Side-chain substitutions in a nanobody designed against a YbjN domain-containing protein

An arginine projects from a strand of the target, a YbjN domain-containing protein from Desulfovibrionaceae, and meets both acidic and hydrophobic side chains of the nanobody examined here. The site around it takes in neighbouring strands, loops and part of a helix. All interfaces described are generated by a model, and the effects on binding are predicted by scoring them, so neither structures nor outcomes are measured.

The target sequence, which may be one domain of the protein, is: MTIEQIFQLLQAEGYLPRLDDDGDIVFKAQGRHVFASAQEDDPDFMRFFLDLYIDAGETSKAALLQAANHAQRKLKCVKSMLLRSDEDGFLIRLSVELFTDMATLSRCATRCIDILCTATHSVQKSITNDEQD

The starting nanobody is: QVQLVESGGGSVQPGGSLRLSCVVSGYTGSDFIFGWFRQVPGKGLEWVSGIDSNTGTTYYADSVKGRFTISQDNAKNTVYLQMNSLKPEDTAMYYCAADDFDDTDEDSTNYWGKGTQVTVSS

Structure prediction before any mutation:
């Protein structure tokens, strides 16, 4: 499936997407900017994702990774990746990655987006509650 | 609060034309994406066309491509749908929708008008 097909699917589901400067789809769901992408060399693959920037003062690396692991254990199809860790903070990507076709995606896209947003809330809540102790 | 009011619906013979308007009021943001959707009774909601207010980029469903044209007039806060070569299959209630892209409130959702009826019949 192509980026254009995914874009049209999101419109058909009632979202109002746009293309960002990198050619990825971005749209708003539950007050969050969610991204969608496809791969030209793997037409069965797509993902929904978002990135969280978390200041080093808000959490430790261990607590962040524990919160992300908890979200993955609780929710279907969630993947987390710590993309950057430095003195200023953390960049973590949360994603729902799928091998799928347009028919299946049209039936499940809204649920996948809801799972991603729920995972994001779960991570943010876990680190603000300071449960690393 | 943002409100959308559609107008310009009516009855027309096949092959005719109509122009729908969607007036946006109660402005709370500056970065909107607009869409037209339609619904036939007993059927699901169908996306028709969209426009990105910042870039001017337009999108069309395959079923209306070449016949319908979406446009905007930012000075009037209005989005238009020009519908040409109308077919009986275009009969539906037409809704305008808007997303305030900069509104990241957790409860943020799309804004919807109440709809305007388009009827294409001989």
């Amino acid at each position: 499936m192509t980026i254009e097909q995914i874009f049209q699917l999101l419109q058909a589901e009632g979202y109002l997407p746009r293309l960002d400067d990198d050619g990825d789809i971005v749209f708003k769901a539950q007050g969050r900017h969610v991204f969608a992408s496809a791969q030209e060399d793997d037409p069965d693959f797509m993902r929904f994702f978002l990135d969280l920037y978390i200041d080093a003062g808000e959490t430790s690396k261990a607590a962040l990774l524990q919160a992300a692991n908890h979200a993955q254990r609780k929710l279907k199809c969630v993947k987390s990746m710590l993309l950057r860790s430095d003195e200023d903070g953390f960049l973590i990507r949360l994603s729902v990655e799928l091998f799928t076709d347009m028919a299946t995606l049209s039936r499940c896209a809204t649920r996948c987006i809801d799972i991603l947003c729920t995972a994001t809330h779960s991570v943010q809540k876990s680190i603000t509650n300071d449960e690393q102790d | 609060q943002v409100q959308l009011v559609e107008s310009g619906g009516g009855s027309v013979q096949p092959g005719g034309s109509l122009r729908l308007s969607c007036v946006v009021s109660g402005y709370t943001g500056s970065d909107f994406i607009f869409g037209w959707f339609r619904q036939v009774p007993g059927k699901g909601l169908e996306w028709v066309s969209g426009i990105d207010s910042n870039t001017g980029t337009t999108y069309y469903a395959d079923s209306v491509k070449g016949r319908f044209t979406i446009s905007q007039d930012n000075a009037k806060n209005t989005v238009y749908l020009q519908m040409n070569s109308l077919k009986p299959e275009d009969t539906a209630m037409y809704y305008c929708a808007a997303d305030d892209f900069d509104d990241t409130d957790e409860d943020s959702t799309n804004y919807w008008g109440k709809g305007t009826q388009v009827t294409v019949s001989s």

Residues are numbered sequentially along each chain, without an antibody numbering scheme. The arginine is target R18, which pairs with binder D31 and D52 and lies against binder I33 and F101. Target L16 touches binder I33, F37 and D99, while target K28 meets much of CDR3. Each mutant is compared with the reference, meaning the best design so far, which is initially the starting nanobody.

The first mutant carries S53G in CDR2, where the serine has no lasting contact with the target. It outperforms the starting design in silico, and G53 is carried forward. The glycine makes no lasting contact either, so the contacts do not explain the gain, although a freer backbone may let the loop settle more comfortably.

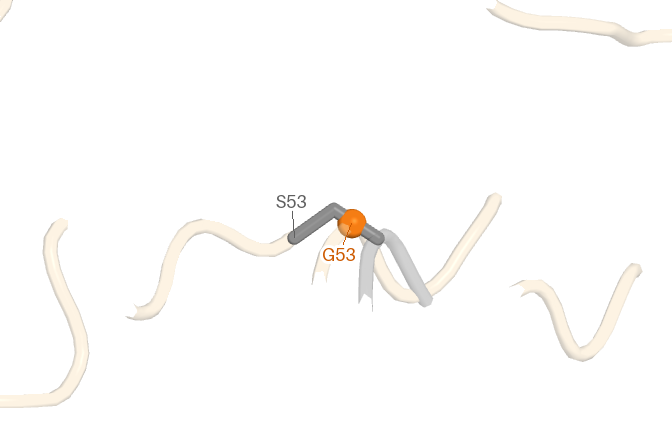
The S53G site, with no target residue near enough to draw; close-ups show the old side chain in gray, the new one in orange and target residues in blue. Here and below, any dashes link polar atoms that lie close in one sampled model; a bond that most other predictions lack is treated as absent in the text.

F101Q replaces a CDR3 phenylalanine that rests against target R18, V26, F27, K28 and H33, and whose backbone hydrogen-bonds to H33. The substitution is predicted to weaken binding greatly. Glutamine hydrogen-bonds to R18 and H33, but the ring's packing is gone, and binder D31 and D52 lose their salt bridges to R18. Polar contacts appear to be a poor exchange for a broad aromatic surface, which may also hold the arginine in place for its acidic partners.

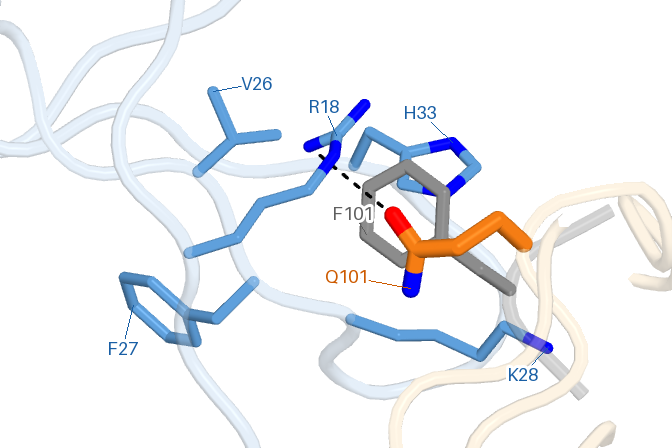
F101Q with target R18, V26, F27, K28 and H33.

In CDR1, I33Y puts tyrosine in place of an isoleucine that lies against target L16 and R18. This mutant underperforms the reference in silico by a wide margin. It yields no reliable model of the complex, so its contacts are unknown. The rigid phenol ring may be too large for the space that the isoleucine fills.

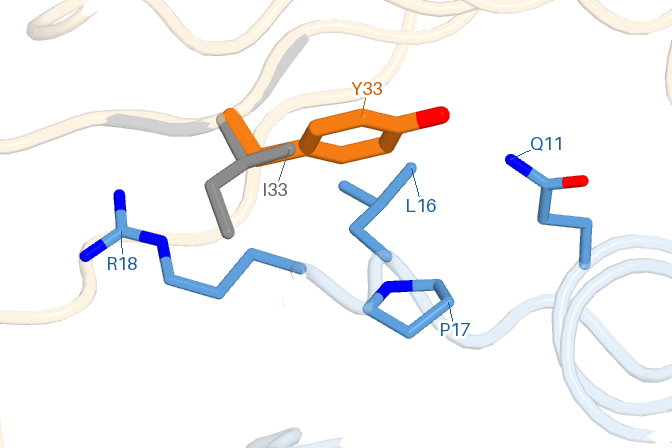
I33Y laid onto the pose of the reference, with target Q11, L16, P17 and R18.

F101L returns to the phenylalanine that spans target R18, V26, F27, K28 and H33. Binding is predicted to weaken sharply. Leucine retains packing only with R18, and binder N110 loses its hydrogen bond to the backbone of target G14. Taken with the glutamine mutant, this suggests that hydrophobicity alone is insufficient and that the position needs the reach and flat face of a ring.

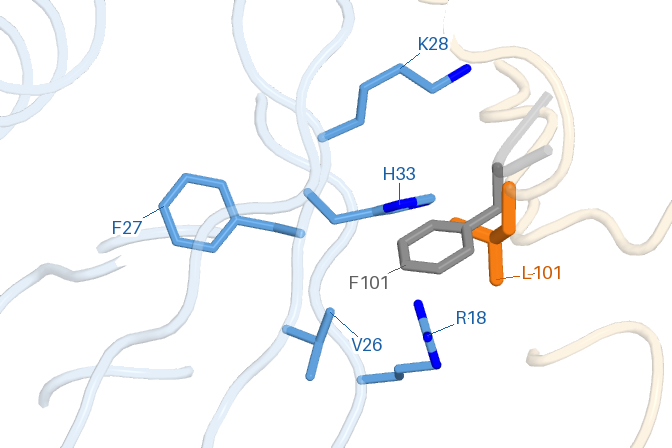
F101L beside target R18, V26, F27, K28 and H33.

D31N removes the charge from a CDR1 aspartate that forms a salt bridge with target R18. Predicted binding is essentially unchanged, and the reference keeps D31. The asparagine hydrogen-bonds to the same arginine, so a neutral polar partner seems adequate here.

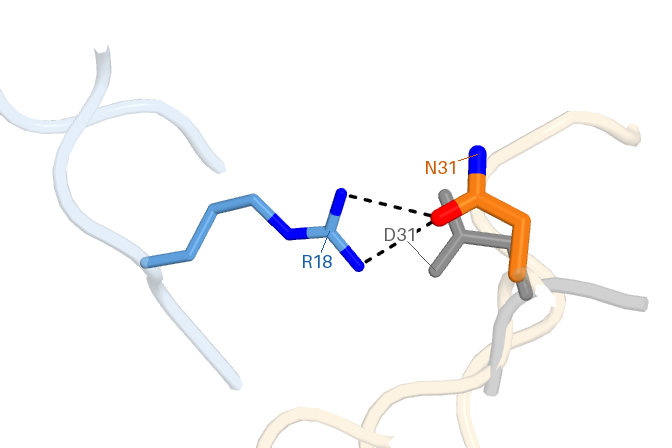
D31N and target R18.

G35S adds a small side chain at a CDR1 glycine that only grazes target L16. In silico, the mutant underperforms severely, and it cannot be placed on the target with confidence. Since binder I33 and F37 both touch L16, the glycine between them may leave room that the leucine needs. An effect on the nanobody's own fold is also possible.

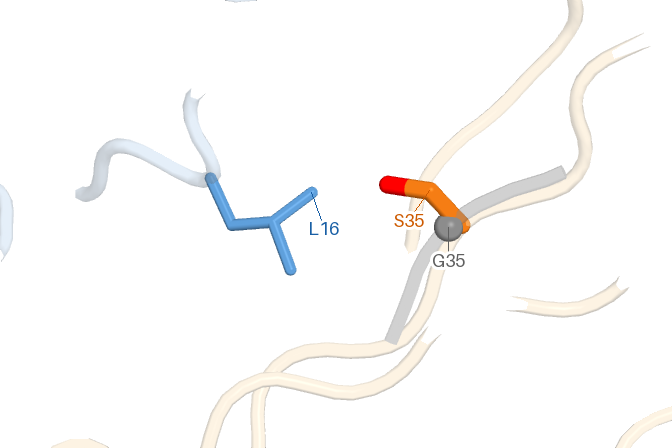
G35S next to target L16.

D105H alters a CDR3 aspartate in glancing contact with target Q30 and G31. The mutant performs on a par with the reference in silico and is not retained. Histidine merely brushes G31, as might be expected of a peripheral position where neither side chain contributes much.

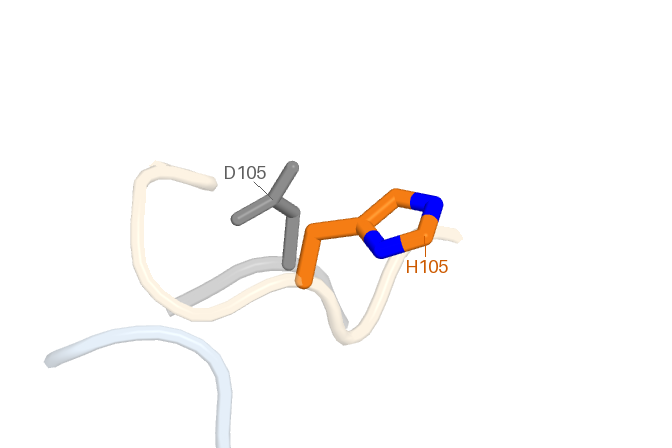
The D105H site, with no target residue close enough to be shown.

D103E lengthens an acidic CDR3 residue whose backbone hydrogen-bonds to target K28. The substitution has little effect on predicted binding, so D103 stays. Glutamate keeps the backbone bond and adds a salt bridge to K28, while binder S108 gains a backbone-to-backbone hydrogen bond with target G31. However, S108 loses its bond to K28, and binder N110 loses its bond to target G14. The gains and losses plausibly cancel, which illustrates why a new salt bridge has to be judged together with its surroundings.

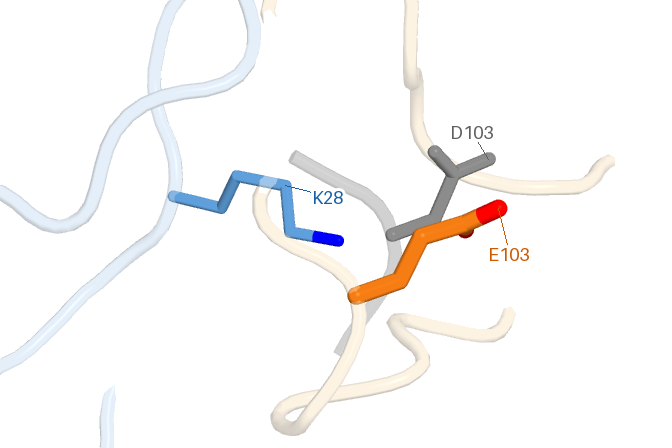
D103E with target K28.

In CDR2, D52S exchanges the other aspartate paired with target R18 for a serine. This is predicted to weaken binding substantially. The salt bridge disappears, and the short, neutral serine scarcely reaches the arginine. The contrast with D31N suggests that D52 is the more important charge partner, although the comparison is imperfect because serine gives up length as well as charge.

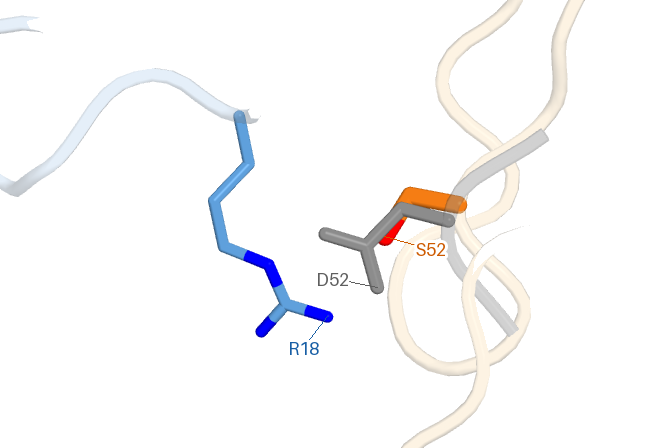
D52S and target R18.

G35H introduces an imidazole ring at the glycine that lightly touches target L16. The mutant underperforms the reference heavily in silico, with no dependable bound arrangement to inspect. Because the small serine and the larger histidine fare alike, the likeliest reading is that this position has little room for any side chain.

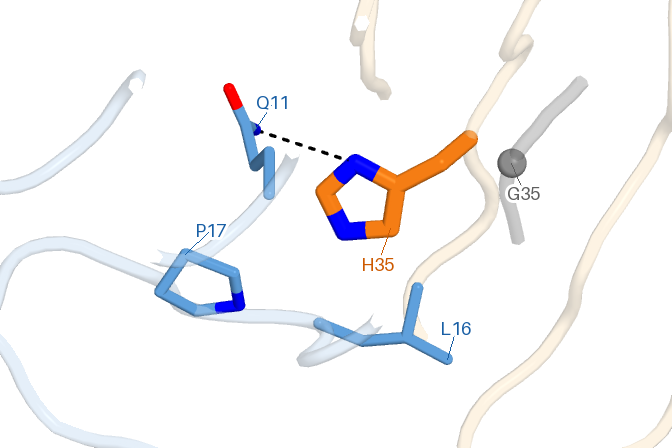
G35H with target Q11, L16 and P17.

I33L swaps the isoleucine lying against target L16 and R18 for its isomer. The substitution is predicted to strengthen binding, and the reference now carries both G53 and L33. Leucine touches the same target residues, so no new partner accounts for the gain. Moving the branch one carbon away from the backbone may improve the fit without the added bulk of tyrosine.

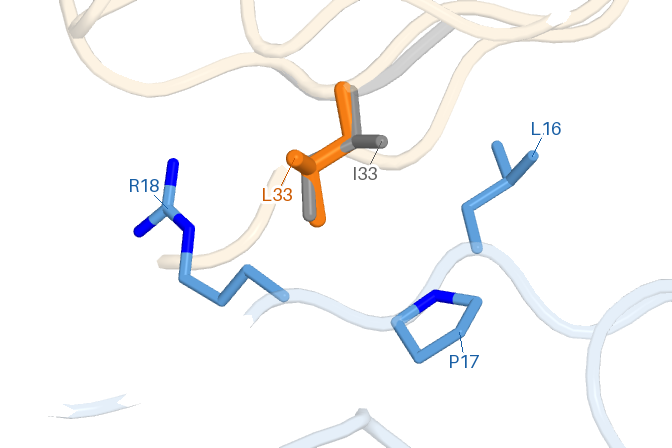
I33L beside target L16, P17 and R18.

L33E then places a carboxylate where that leucine meets target L16 and R18. A large weakening of binding is predicted, and the modelled complex is too uncertain for contacts to be assigned. Although glutamate could in principle pair with the arginine, it would probably have to shed water against the nonpolar L16. The residues tried at position 33 together point to a preference for a medium-sized aliphatic side chain.

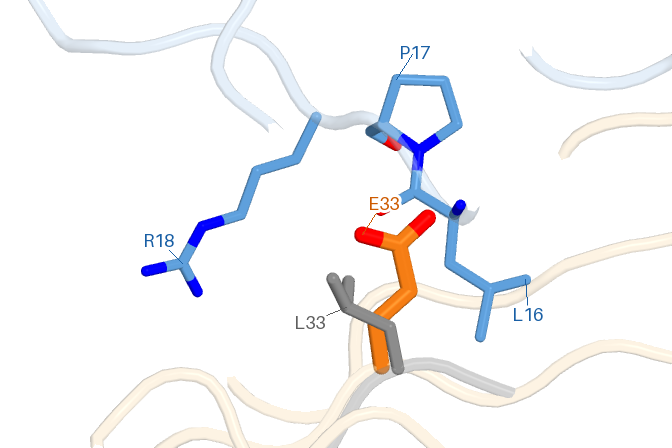
L33E with target L16, P17 and R18.

Near the end of CDR3, N110R replaces an asparagine that hydrogen-bonds to the backbone of target G14. This mutant far outperforms the reference in silico and takes its place, adding R110 to G53 and L33. Arginine preserves the bond to G14 and also lies against target L16. Elsewhere, binder L33 gains packing with target P17, Y59 with target Q11, and F101 with target K28, while K28 loses its salt bridge to binder D99 and its hydrogen bond to binder S108. The long side chain probably helps by supplying both a hydrogen-bond donor and a packing surface, and the closer fit across the site seems to outweigh the polar contacts given up.

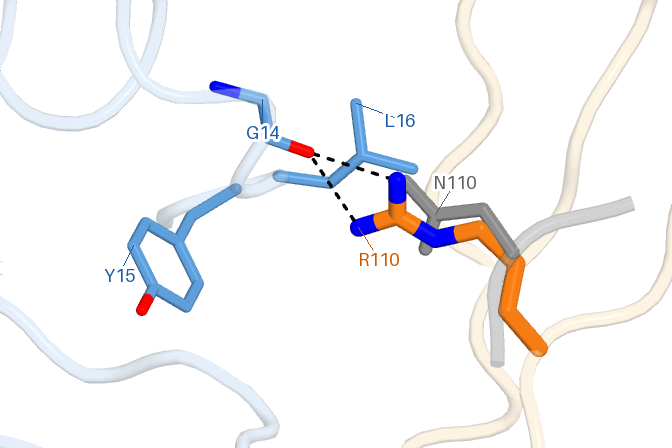
N110R alongside target G14, Y15 and L16.

S108R brings another arginine into CDR3, at a serine that now only skims target K28 and G31. Predicted binding stays about level, and the serine is kept. The new side chain makes only marginal contact with G31, which suggests that extra length and positive charge bring little unless there is a surface for them to engage.

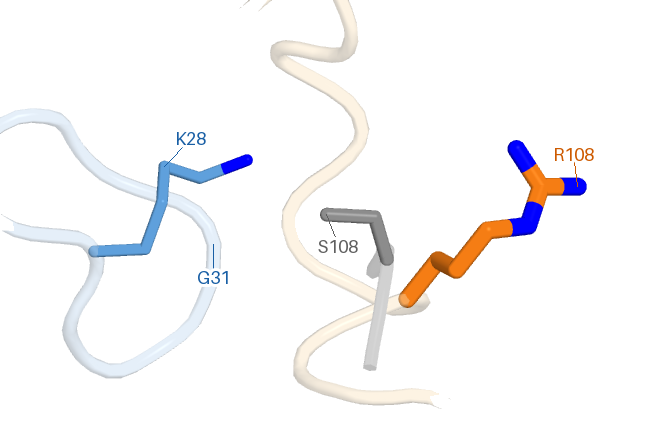
S108R with target K28 and G31.

D99L changes a CDR3 aspartate that still sits against target L16 and K28, though it no longer forms a salt bridge. The substitution is predicted to weaken binding drastically, and no trustworthy pose emerges to show why. The aspartate may still offer favourable electrostatics near K28 or support the shape of CDR3, and the bulkier, nonpolar leucine may serve neither purpose.

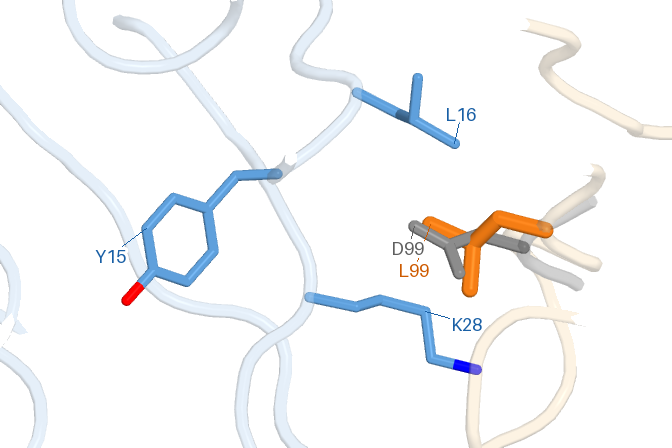
D99L among target Y15, L16 and K28.

F101Y adds a hydroxyl to the ring that contacts target R18, V26, F27, K28 and H33. The mutant roughly matches the reference in silico, and F101 remains. Tyrosine preserves all of that packing and the backbone bond to H33, and adds hydrogen bonds to the backbone of target L16 and V26. These may do no more than repay the cost of removing water from the hydroxyl. Set against glutamine and leucine, the result supports the aromatic ring as the feature that matters.

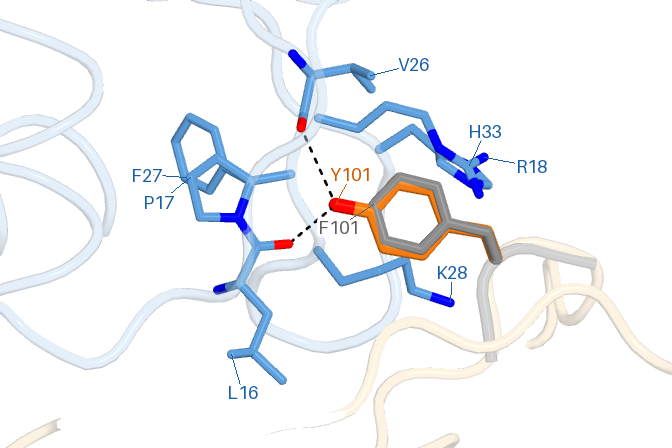
F101Y with target L16, P17, R18, V26, F27, K28 and H33.

The best design overall combines S53G, I33L and N110R. It greatly outperforms the starting nanobody in silico, and its interface is modelled with confidence.

Its sequence is: QVQLVESGGGSVQPGGSLRLSCVVSGYTGSDFLFGWFRQVPGKGLEWVSGIDGNTGTTYYADSVKGRFTISQDNAKNTVYLQMNSLKPEDTAMYYCAADDFDDTDEDSTRYWGKGTQVTVSS

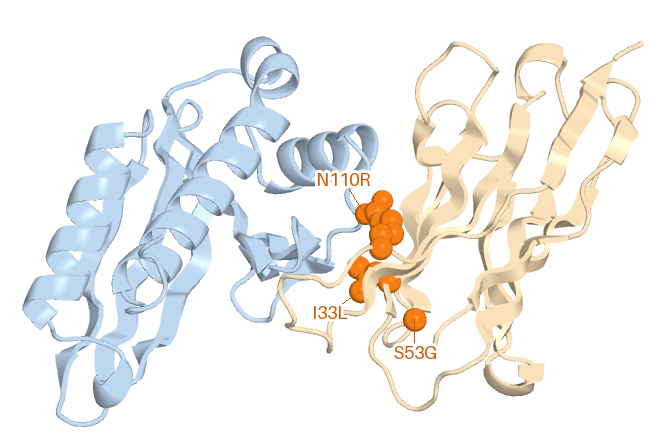
The whole final complex, with the target in pale blue, the binder in pale orange and the substitutions S53G, I33L and N110R as orange spheres.

The predictions favor a binder that fits closely around target L16 and R18 while its CDR3 backbone hydrogen-bonds to target K28 and H33. On the binder, this means an aromatic ring at 101, either phenylalanine or tyrosine, and an aliphatic residue at 33, preferably leucine. Aspartate is favored at 52 to pair with R18, and at 99 beside L16 and K28. Arginine at 110 reaches both L16 and the backbone of target G14. Glycine is preferred at 35, apparently to leave room, and at 53, for reasons the contacts do not reveal. Binder F37, W47 and Y59 extend the packing over target G14, L16, Q11 and F7, and binder E106 pairs with target R32 in the final model, but none of these binder positions is tested by substitution.

Binder positions 31, 103, 105 and 108 tolerate the substitutions tried without clear benefit. The changes that the predictions disfavor lie in the centre of the interface: removing the ring at 101, placing a large ring or a negative charge at 33, adding a side chain at 35, and trading the aspartates at 52 and 99 for a short neutral residue and a hydrophobic one, respectively.